# Reading a nanobody interface one mutation at a time

The target is a nucleoside phosphorylase domain-containing protein from an unclassified member of the bacterial lineage Candidatus Margulisiibacteriota. Enzymes of this family typically use phosphate to split nucleosides into a base and a sugar phosphate. The binder is a nanobody, a single antibody domain that reaches its target mainly through three loops, CDR1 to CDR3.

Target sequence: MPKKILIAAALKIEIAPFCKHLNAKLVSSNKNLTVYQSTLENICVTIANFGVGNAFNKNLKQFDMQSIDAAFLIGMAGGLKTQQKIGDIAFPENIISVTTKNLSEVKHPSENFLYKLKTIRPAGNILCTNKIINNAEKKALAPDVDFVDMESYHFCNNCVTRDIPFLVIKALSDNLTTQFPKLEFLIGNPFKKDFWKSFFYFLKNPRELFWLWKMYKNMDKAVNANYKSVLAVIQELFAK

Starting nanobody: EVQLVESGGGLVQAGGSLRLSCVASGIILSEFLNAWYRQPPGNERDWVATIYLERPSYADSVKGRFTVSRDNAKNTLYLQMNSLEPEDTATYYCWDFENDIWGQGTLVTVSS

Co-folded model of the target and the binder:
């Protein structure tokens, strides 16, 4: 019987390698939700980006997963330790939320996959948070947390509630030493971006263009490493 | 209205001890994660100690000398600093992760 899997992410850039390499066909596109369909051997693959923050949670809750045999959360995560490298795989054993006051409330990857995995196994802690953690703040988290993201706990909770087996497999787009551009007025602004403010900002701050380019290169490296690792896991679990 | 207030800083001779307090008002301290940071004169703010749920962790430079603790009944975070060295001279700040707020700092000066 063909298997049906979901590959879920927040951002279009995170699903782009899958859509490209699997020749995925667009099925639907709504605000903050784009869905593609493809086939890998005898595996039916649904690929979707659900948006960020509240949009991710809302779109995921409303998404029809009744026929899905397994779900994968993919994308980028932040590393909290200096020895971690851009493109390293974040395959957490423990998925923690800010509201998790009791270790028994921590979410874990579905056990029914673990006995089949020989190449990559879950390890370490990911903290799901609703805010961007700067490098100074990462130091306080690093003793107890290996990775940070913004989707993992919500995804896992949704899958548990629906009794859907799942894995979380991400790749690092940054670590404790990564420098970021100072584009606060451009990145977090819900209003239209102002071309002239951006132009004059970069005229005054030419090094910020370098950090912006570096950030993009790191993201590109991470999403491609993520694609390769997730593809390998899917083939190990479902190819026969 | 919502704030963290550090106290207990001051001048102390090398080898001495101080106990810093960070009292939260207008909020309840996060049970998840609280931390102490310090900013030496002319330097960047740097991590000192964390209490994660009930597990303490320390920067290598303060291990064995400093102890972080939290008293939920008093809504207070503590930093016990023993065997102080001149290199510990800094403004000390407390941080609450969940509410993302910082205190105003308390100055610690360790003289030779």
């Amino acid at each position: 019987m063909p298997k049906k899997i979901l590959i879920a992410a927040a951002l279009k850039i995170e699903i782009a390698p899958f859509c490209k390499h699997l020749n995925a066909k667009l099925v639907s596109s709504n605000k903050n939700l784009t869905v593609y369909q493809s086939t890998l051997e005898n595996i039916c693959v649904t690929i979707a980006n659900f948006g960020v923050g509240n949009a991710f949670n809302k779109n995921l809750k409303q998404f029809d997963m009744q026929s899905i045999d397994a779900a994968f959360l993919i994308g980028m995560a932040g590393g909290l330790k200096t020895q971690q490298k851009i493109g390293d795989i974040a395959f957490p054993e423990n998925i923690i939320s800010v509201t998790t006051k009791n270790l028994s409330e921590v979410k874990h990857p579905s056990e029914n996959f673990l006995y089949k995995l020989k190449t990559i196994r879950p390890a370490g802690n990911i903290l799901c948070t609703n805010k961007i953690i700067n490098n100074a703040e990462k130091k306080a988290l690093a003793p107890d947390v290996d990775f940070v993201d913004m989707e993992s706990y919500h995804f896992c909770n949704n899958c548990v509630t629906r009794d859907i087996p799942f894995l979380v497999i991400k790749a690092l787009s940054d670590n404790l030493t990564t420098q970021f551009p100072k584009l606060e007025f451009l990145i977090g602004n819900p209003f239209k971006k102002d071309f002239w403010k951006s132009f004059f900002y970069f005229l005054k701050n030419p090094r910020e263009l370098f950090w912006l380019w570096k950030m993009y290169k790191n993201m590109d490296k991470a999403v491609n490493a993520n694609y390769k690792s997730v593809l390998a896991v899917i083939q190990e679990l479902f190819a026969k | 209205e919502v704030q963290l207030v550090e106290s207990g800083g001051g001048l102390v001779q090398a080898g001495g001890s101080l106990r810093l307090s960070c009292v939260a008002s207008g909020i309840i301290l996060s049970e998840f994660l609280n931390a102490w940071y310090r900013q030496p004169p002319g330097n960047e703010r740097d991590w000192v100690a964390t209490i994660y749920l009930e597990r303490p962790s320390y920067a290598d430079s303060v291990k064995g000398r400093f102890t972080v603790s939290r008293d939920n009944a008093k809504n207070t975070l503590y930093l016990q600093m023993n065997s102080l060295e001149p290199e510990d001279t800094a403004t000390y700040y407390c941080w609450d992760f969940e509410n993302d707020i910082w205190g105003q700092g308390t100055l610690v000066t360790v003289s030779s």

Residues are numbered sequentially along each chain, so the nanobody's numbers may differ from standard antibody schemes.

The site on the target combines a greasy patch with a charged rim. Ile96, Val98 and Leu127 lie on strands, and a helix contributes Glu137, Lys139, Ala140 and Leu141. Loops add Lys131, Pro143 and Asp144. In the starting model, the nanobody's Phe32, Leu33 and Phe97 cover the greasy part, while Asp46, Arg55 and Asp100 pair with target charges.

Every structure and every effect described here was computed from models of the interface; nothing was measured at the bench. Each step changes the reference, meaning the best design so far, and a mutation is kept only if the prediction improves.

## Phe32Leu/Tyr52Arg

Phe32, in CDR1, packs against the target's Ile96, Val98 and Leu127. Tyr52, in CDR2, rests on the target's Asp144. We need a binder at least as good as the reference. Does the Phe32Leu/Tyr52Arg variant clear that bar?

No, it is predicted to fall far short, and the starting design remains the reference. The model finds no reliable placement for either new side chain. Leucine gives up an aromatic ring in the greasy patch, which may contribute, but the pair cannot be untangled.

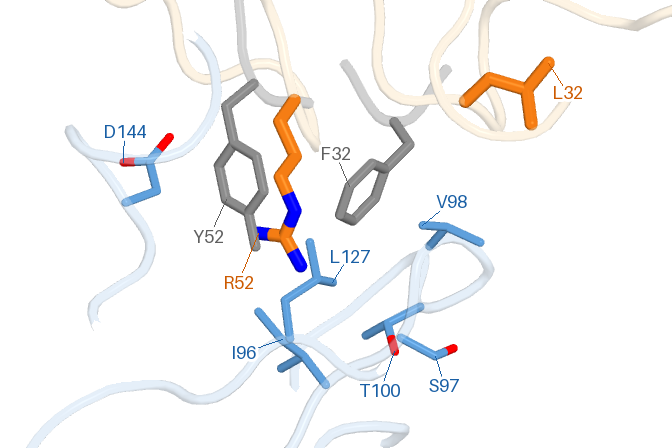
Phe32Leu/Tyr52Arg, with the old side chains in gray, the new ones in orange and target residues, including Val98, Leu127 and Asp144, in blue. Only one of the repeated predictions is pictured each time, with dashes for its possible hydrogen bonds; the text goes by what most predictions agree on, which may be fewer bonds.

## Asp100Ser

Asp100, in CDR3, forms a salt bridge with the target's Lys131 but also sits near Glu137, which shares its negative charge. If the binder carried Asp100Ser, would its binding to the target get stronger?

Yes, it is predicted to get plainly stronger, and Asp100Ser joins the reference. Ser100 only grazes Lys131, so the salt bridge is gone. Elsewhere, Leu33 now packs on Ala140 and the backbone of Glu98 hydrogen-bonds to Lys131, though Phe97 loses Val98. Relief from the repulsion near Glu137 is a likely reason.

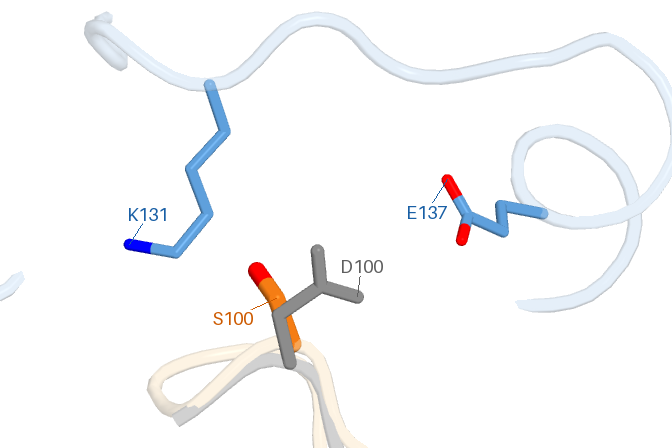
Asp100Ser beside the target's Lys131 and Glu137.

## Phe32Ile

In the new reference, Phe32 packs on the target's Val98, Ser104 and Leu127. Is Phe32Ile deleterious to binding of the target?

Yes, strongly so by prediction, and the reference is unchanged. Ile32 still finds company in Ile96, Ser97, Val98 and Thr100, but it no longer reaches Leu127. Other contacts shift too: Phe97 regains Val98, while Leu33 loses Ala140. Isoleucine is greasy but has no aromatic ring, so the patch probably needs more than hydrophobicity here.

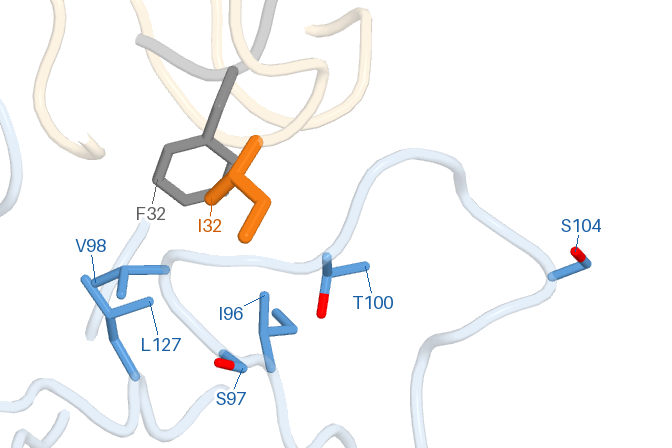
Phe32Ile among the target's Ile96, Val98, Ser104 and Leu127.

## Ser57Met

Ser57, in CDR2, packs on the target's Pro143. Does a Ser57Met variant bind at least as well as the reference?

No, the prediction puts it far below, so serine stays. No dependable position emerges for Met57. Methionine is much bulkier than serine, and the likeliest explanation is that this spot has little room to spare.

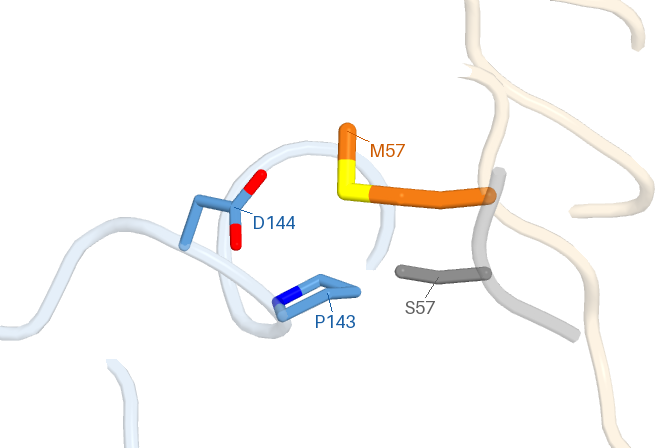
Ser57Met near the target's Pro143 and Asp144.

## Leu33Asn/Leu53Phe

Leu33, in CDR1, packs on the target's Ala140 and Leu141. Leu53, in CDR2, makes only a glancing contact with Ser104. With Leu33Asn/Leu53Phe in place, would binding get stronger?

No, it is expected to weaken greatly, and neither mutation is kept. The modelled pose cannot be trusted at either position. Asparagine would put a polar group where leucine met greasy neighbors, a plausible cause, but the effect of Leu53Phe cannot be separated from it.

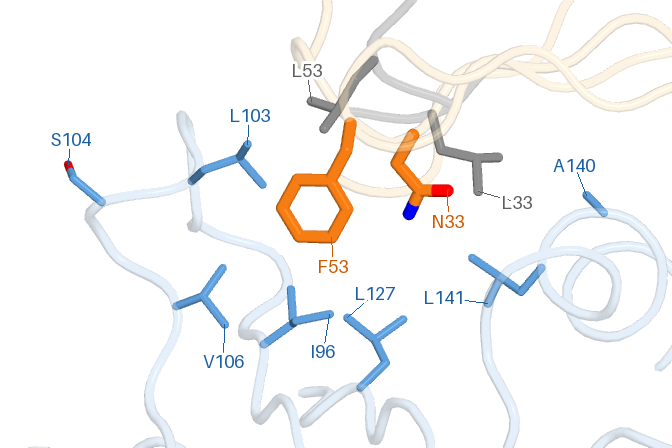
Leu33Asn/Leu53Phe, with the target's Ser104, Ala140 and Leu141 among the residues drawn.

## Ser57Lys

Ser57 returns, still packed on the target's Pro143, this time facing a long, positively charged replacement. Is Ser57Lys deleterious?

Yes, the model predicts a large loss, and the reference stands. Lys57 has no well-defined place in the model. Like methionine, lysine is far larger than serine, so size is again the simplest suspect.

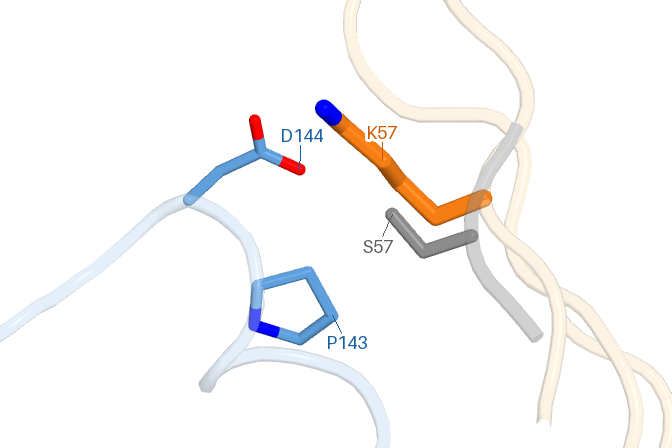
Ser57Lys near the target's Pro143 and Asp144.

## Thr50Tyr

Thr50, at the start of CDR2, uses its side chain to hydrogen-bond to the backbone of the target's Ala140, and it packs on that residue too. Can Thr50Tyr at least equal the reference?

No, it is predicted to do far worse, and threonine remains. The model does not settle on a credible arrangement for Tyr50. Tyrosine also carries a hydroxyl, but on a much larger side chain, which probably does not fit so close to the helix.

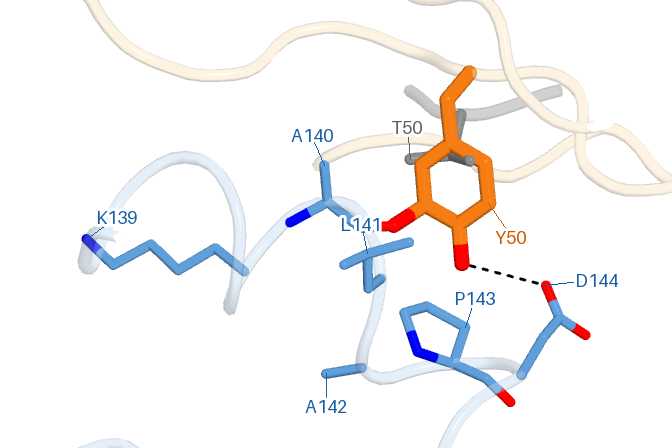
Thr50Tyr facing the target's Lys139, Ala140 and Leu141.

## Arg55Leu

Arg55, in CDR2, forms a salt bridge with the target's Asp144. Would swapping it for leucine strengthen binding?

No, binding is predicted to weaken severely, so Arg55 is retained. Leu55 cannot be placed with confidence. Leucine has no charge to offer Asp144, and losing that pairing is the likely cost.

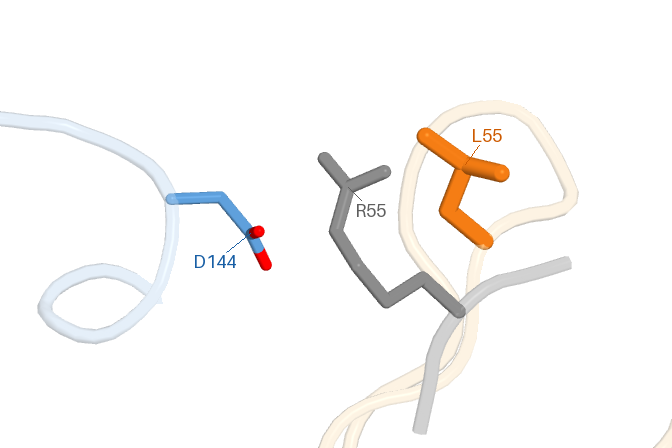
Arg55Leu opposite the target's Asp144.

## Leu53Arg

Leu53, tested earlier only alongside a change at Leu33, still does little more than brush the target's Ser104. Is Leu53Arg, on its own, harmful to binding?

No; it is predicted to be plainly advantageous, and it becomes part of the reference. Arg53 packs on the target's Leu103 and forms a salt bridge with Glu105. A weak contact has given way to a pairing of opposite charges, which probably accounts for the gain.

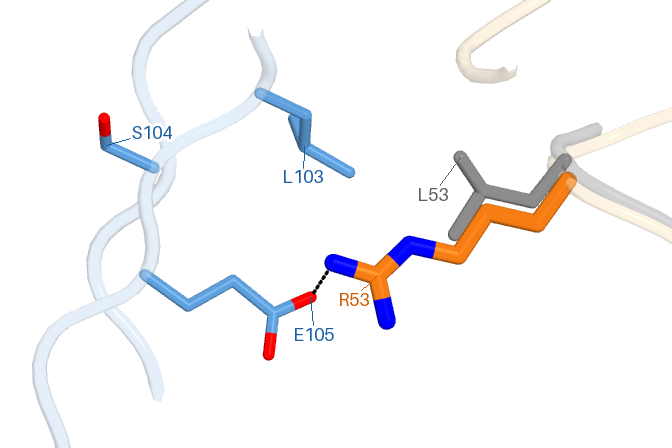
Leu53Arg with the target's Leu103, Ser104 and Glu105.

## Arg55His

Arg55 still holds its salt bridge with the target's Asp144. Would histidine there keep the binder level with the reference?

No, it is predicted to fall short, though not as badly as leucine did, and the reference keeps Arg55. His55 has only a faint contact with Asp144. Histidine is shorter than arginine and mostly uncharged at neutral pH, so it is likely a poor stand-in.

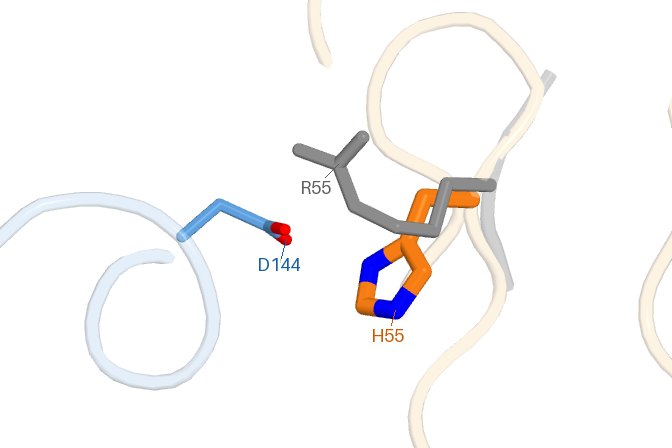
Arg55His opposite the target's Asp144.

## Tyr52Ile

Tyr52, previously changed only together with Phe32, packs on the target's Asp144. If it became isoleucine, would binding get stronger?

No, the prediction is for weaker binding, and Tyr52 is kept. Yet Ile52 still packs on Asp144, so the contacts do not explain the loss.

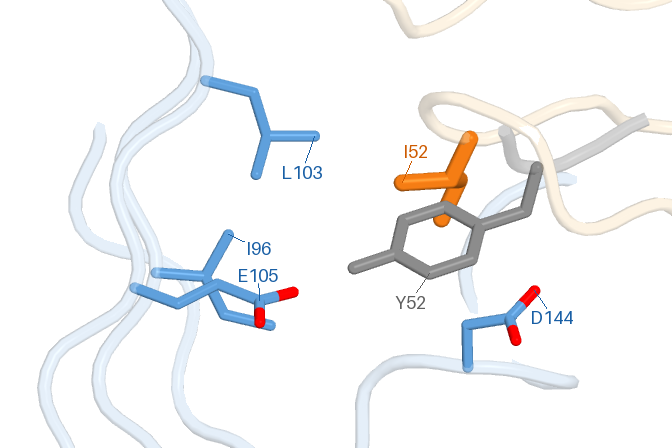
Tyr52Ile, with the target's Leu103, Glu105 and Asp144 among its surroundings.

## Phe32Pro

Phe32 now packs on the target's Val98, Leu103 and Leu127. Is Phe32Pro deleterious?

Yes, and by a wide margin in the prediction; the reference does not change. Pro32 has no trustworthy position. Proline is smaller and lacks the aromatic ring, in keeping with the poor showing of isoleucine here.

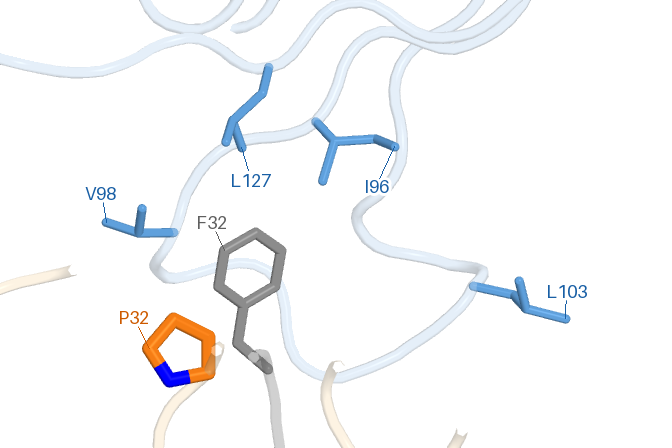
Phe32Pro near the target's Ile96, Val98, Leu103 and Leu127.

## Phe97Gly

Phe97, in CDR3, touches five target residues: Val98, Leu127, Lys131, Ile133 and Leu141. Does the Phe97Gly variant hold its own against the reference?

No, it is predicted to be far worse, and Phe97 stays. The model gives no firm pose around Gly97. Glycine has no side chain to fill the space phenylalanine occupied, which is probably reason enough.

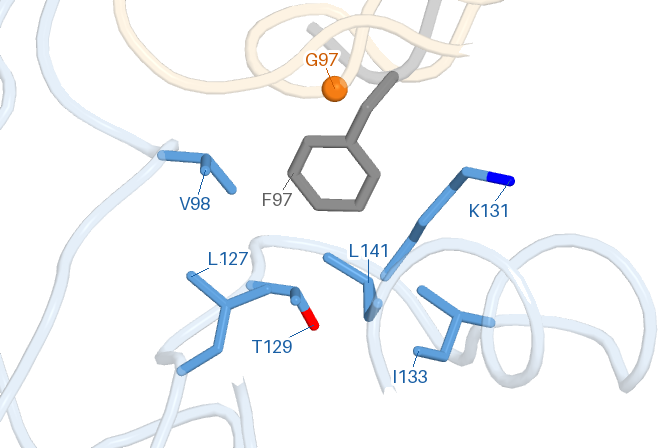
Phe97Gly amid the target's Val98, Leu127, Lys131, Ile133 and Leu141.

## Trp95Arg

Trp95, also in CDR3, packs on the target's Glu137 and Ala140. Arginine would bring a positive charge near that glutamate. Would binding improve?

No, a severe weakening is predicted, and tryptophan is kept. Arg95 lacks a convincing placement. Any attraction to Glu137 apparently does not make up for the lost aromatic surface.

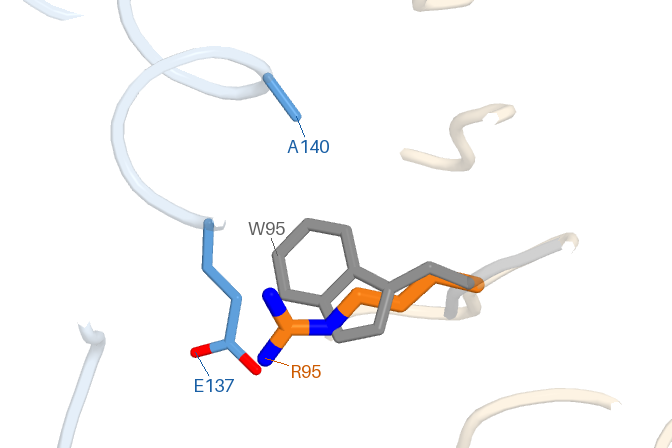
Trp95Arg near the target's Glu137 and Ala140, with the variant laid onto the earlier design's pose.

## Glu54Gly/Glu98Asp

Glu54, in CDR2, has no steady contact with the target. Glu98, in CDR3, packs on the target's Val98 and Thr100, and its backbone hydrogen-bonds to Lys131. Is changing both, as Glu54Gly/Glu98Asp, deleterious?

No; the pair is predicted to be plainly advantageous, and both mutations enter the reference. Asp98 keeps Val98 and the backbone hydrogen bond but drops Thr100, while Phe32 gains Ile96. Gly54 still has no steady contact. These small shifts do not clearly explain the gain, nor show which mutation matters.

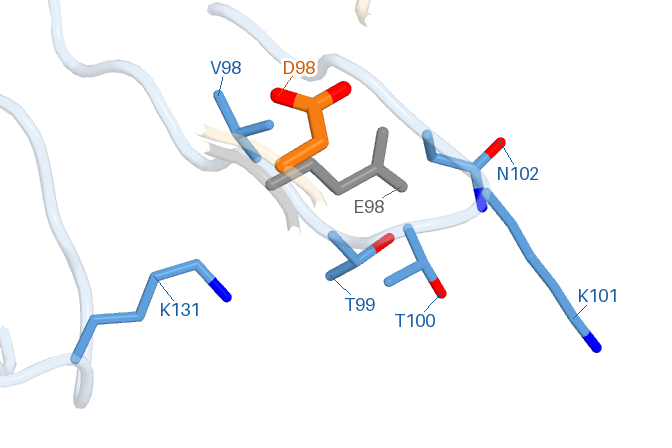
Glu54Gly/Glu98Asp, showing the surroundings of position 98, with the target's Val98, Thr100 and Lys131.

## Tyr52Ile, on the updated reference

Tyr52 still packs on the target's Asp144, but its neighbor at position 54 is now glycine. Does Tyr52Ile match the reference this time?

Yes, it is predicted to come out about level, and with no gain to bank, the reference keeps Tyr52. Ile52 packs on Leu141 as well as Asp144, and Arg53 adds a salt bridge with Asp144. Against that, Tyr37 loses a hydrogen bond to the backbone of Glu137, and Asp98 and Trp102 each lose a packing contact. Gains and losses may roughly cancel.

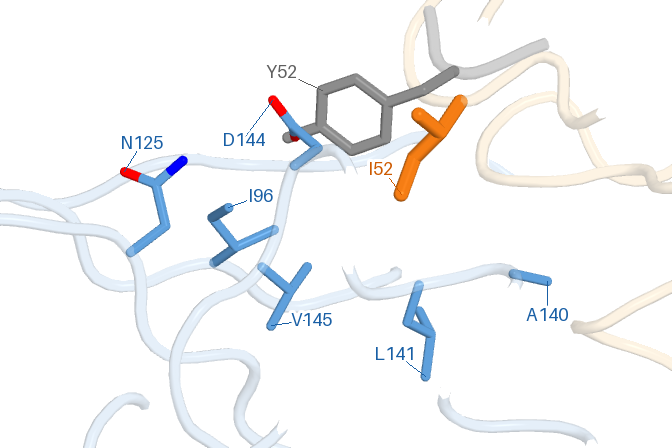
Tyr52Ile with the target's Ala140, Leu141 and Asp144.

## The final design

The best design is therefore the starting nanobody with Asp100Ser, Leu53Arg and Glu54Gly/Glu98Asp. It is predicted to bind far better than the start, with a confidently modelled interface.

Final nanobody: EVQLVESGGGLVQAGGSLRLSCVASGIILSEFLNAWYRQPPGNERDWVATIYRGRPSYADSVKGRFTVSRDNAKNTLYLQMNSLEPEDTATYYCWDFDNSIWGQGTLVTVSS

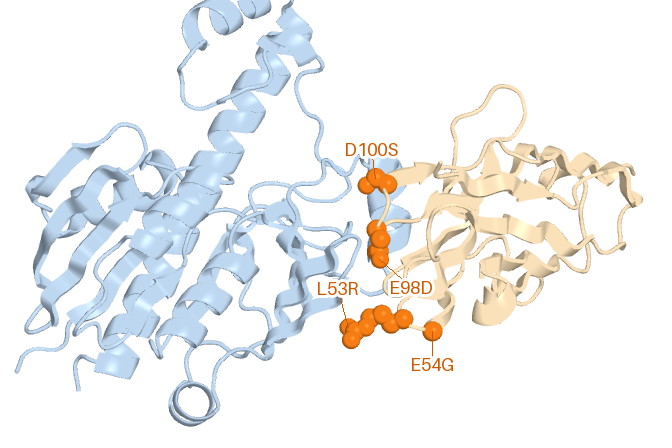
The whole final complex, with the target in pale blue, the nanobody in pale orange and the side chains that differ from the start as orange spheres.

## What this target wants from a binder

The predictions favor aromatic side chains at three positions. Phe32 and Phe97 cover the greasy patch around Val98 and Leu127, and Trp95 lies against Glu137 and Ala140. No replacement tried at these positions held up, although Phe32Leu was tested only with a second mutation. Leu33 also looks suited to its greasy surroundings, but its one test was likewise shared.

Near the helix and the loop after it, small is favored. Thr50 and Ser57 sit close to Ala140 and Pro143, and every larger side chain tried there was predicted to do much worse.

Charge pays when it meets its opposite. Arg55 suits Asp144, and Arg53 suits Glu105. At position 100, serine is favored over an aspartate that has Lys131 to pair with but Glu137 close by. The lesson is to weigh all the neighboring charges, not just the nearest partner.

Some positions remain open. Tyr52Ile was predicted to hurt in one background and to be neutral in another, so its value depends on the surrounding sequence. The benefit of Glu54Gly/Glu98Asp belongs to the pair until each is tested alone. Tyr37, Asp46 and Trp47 make contacts throughout but were never varied, so their importance is only presumed.

For a new binder to this site, the predictions favor keeping the aromatic core, matching the acidic rim with arginines, and avoiding bulk beside Ala140 and Pro143.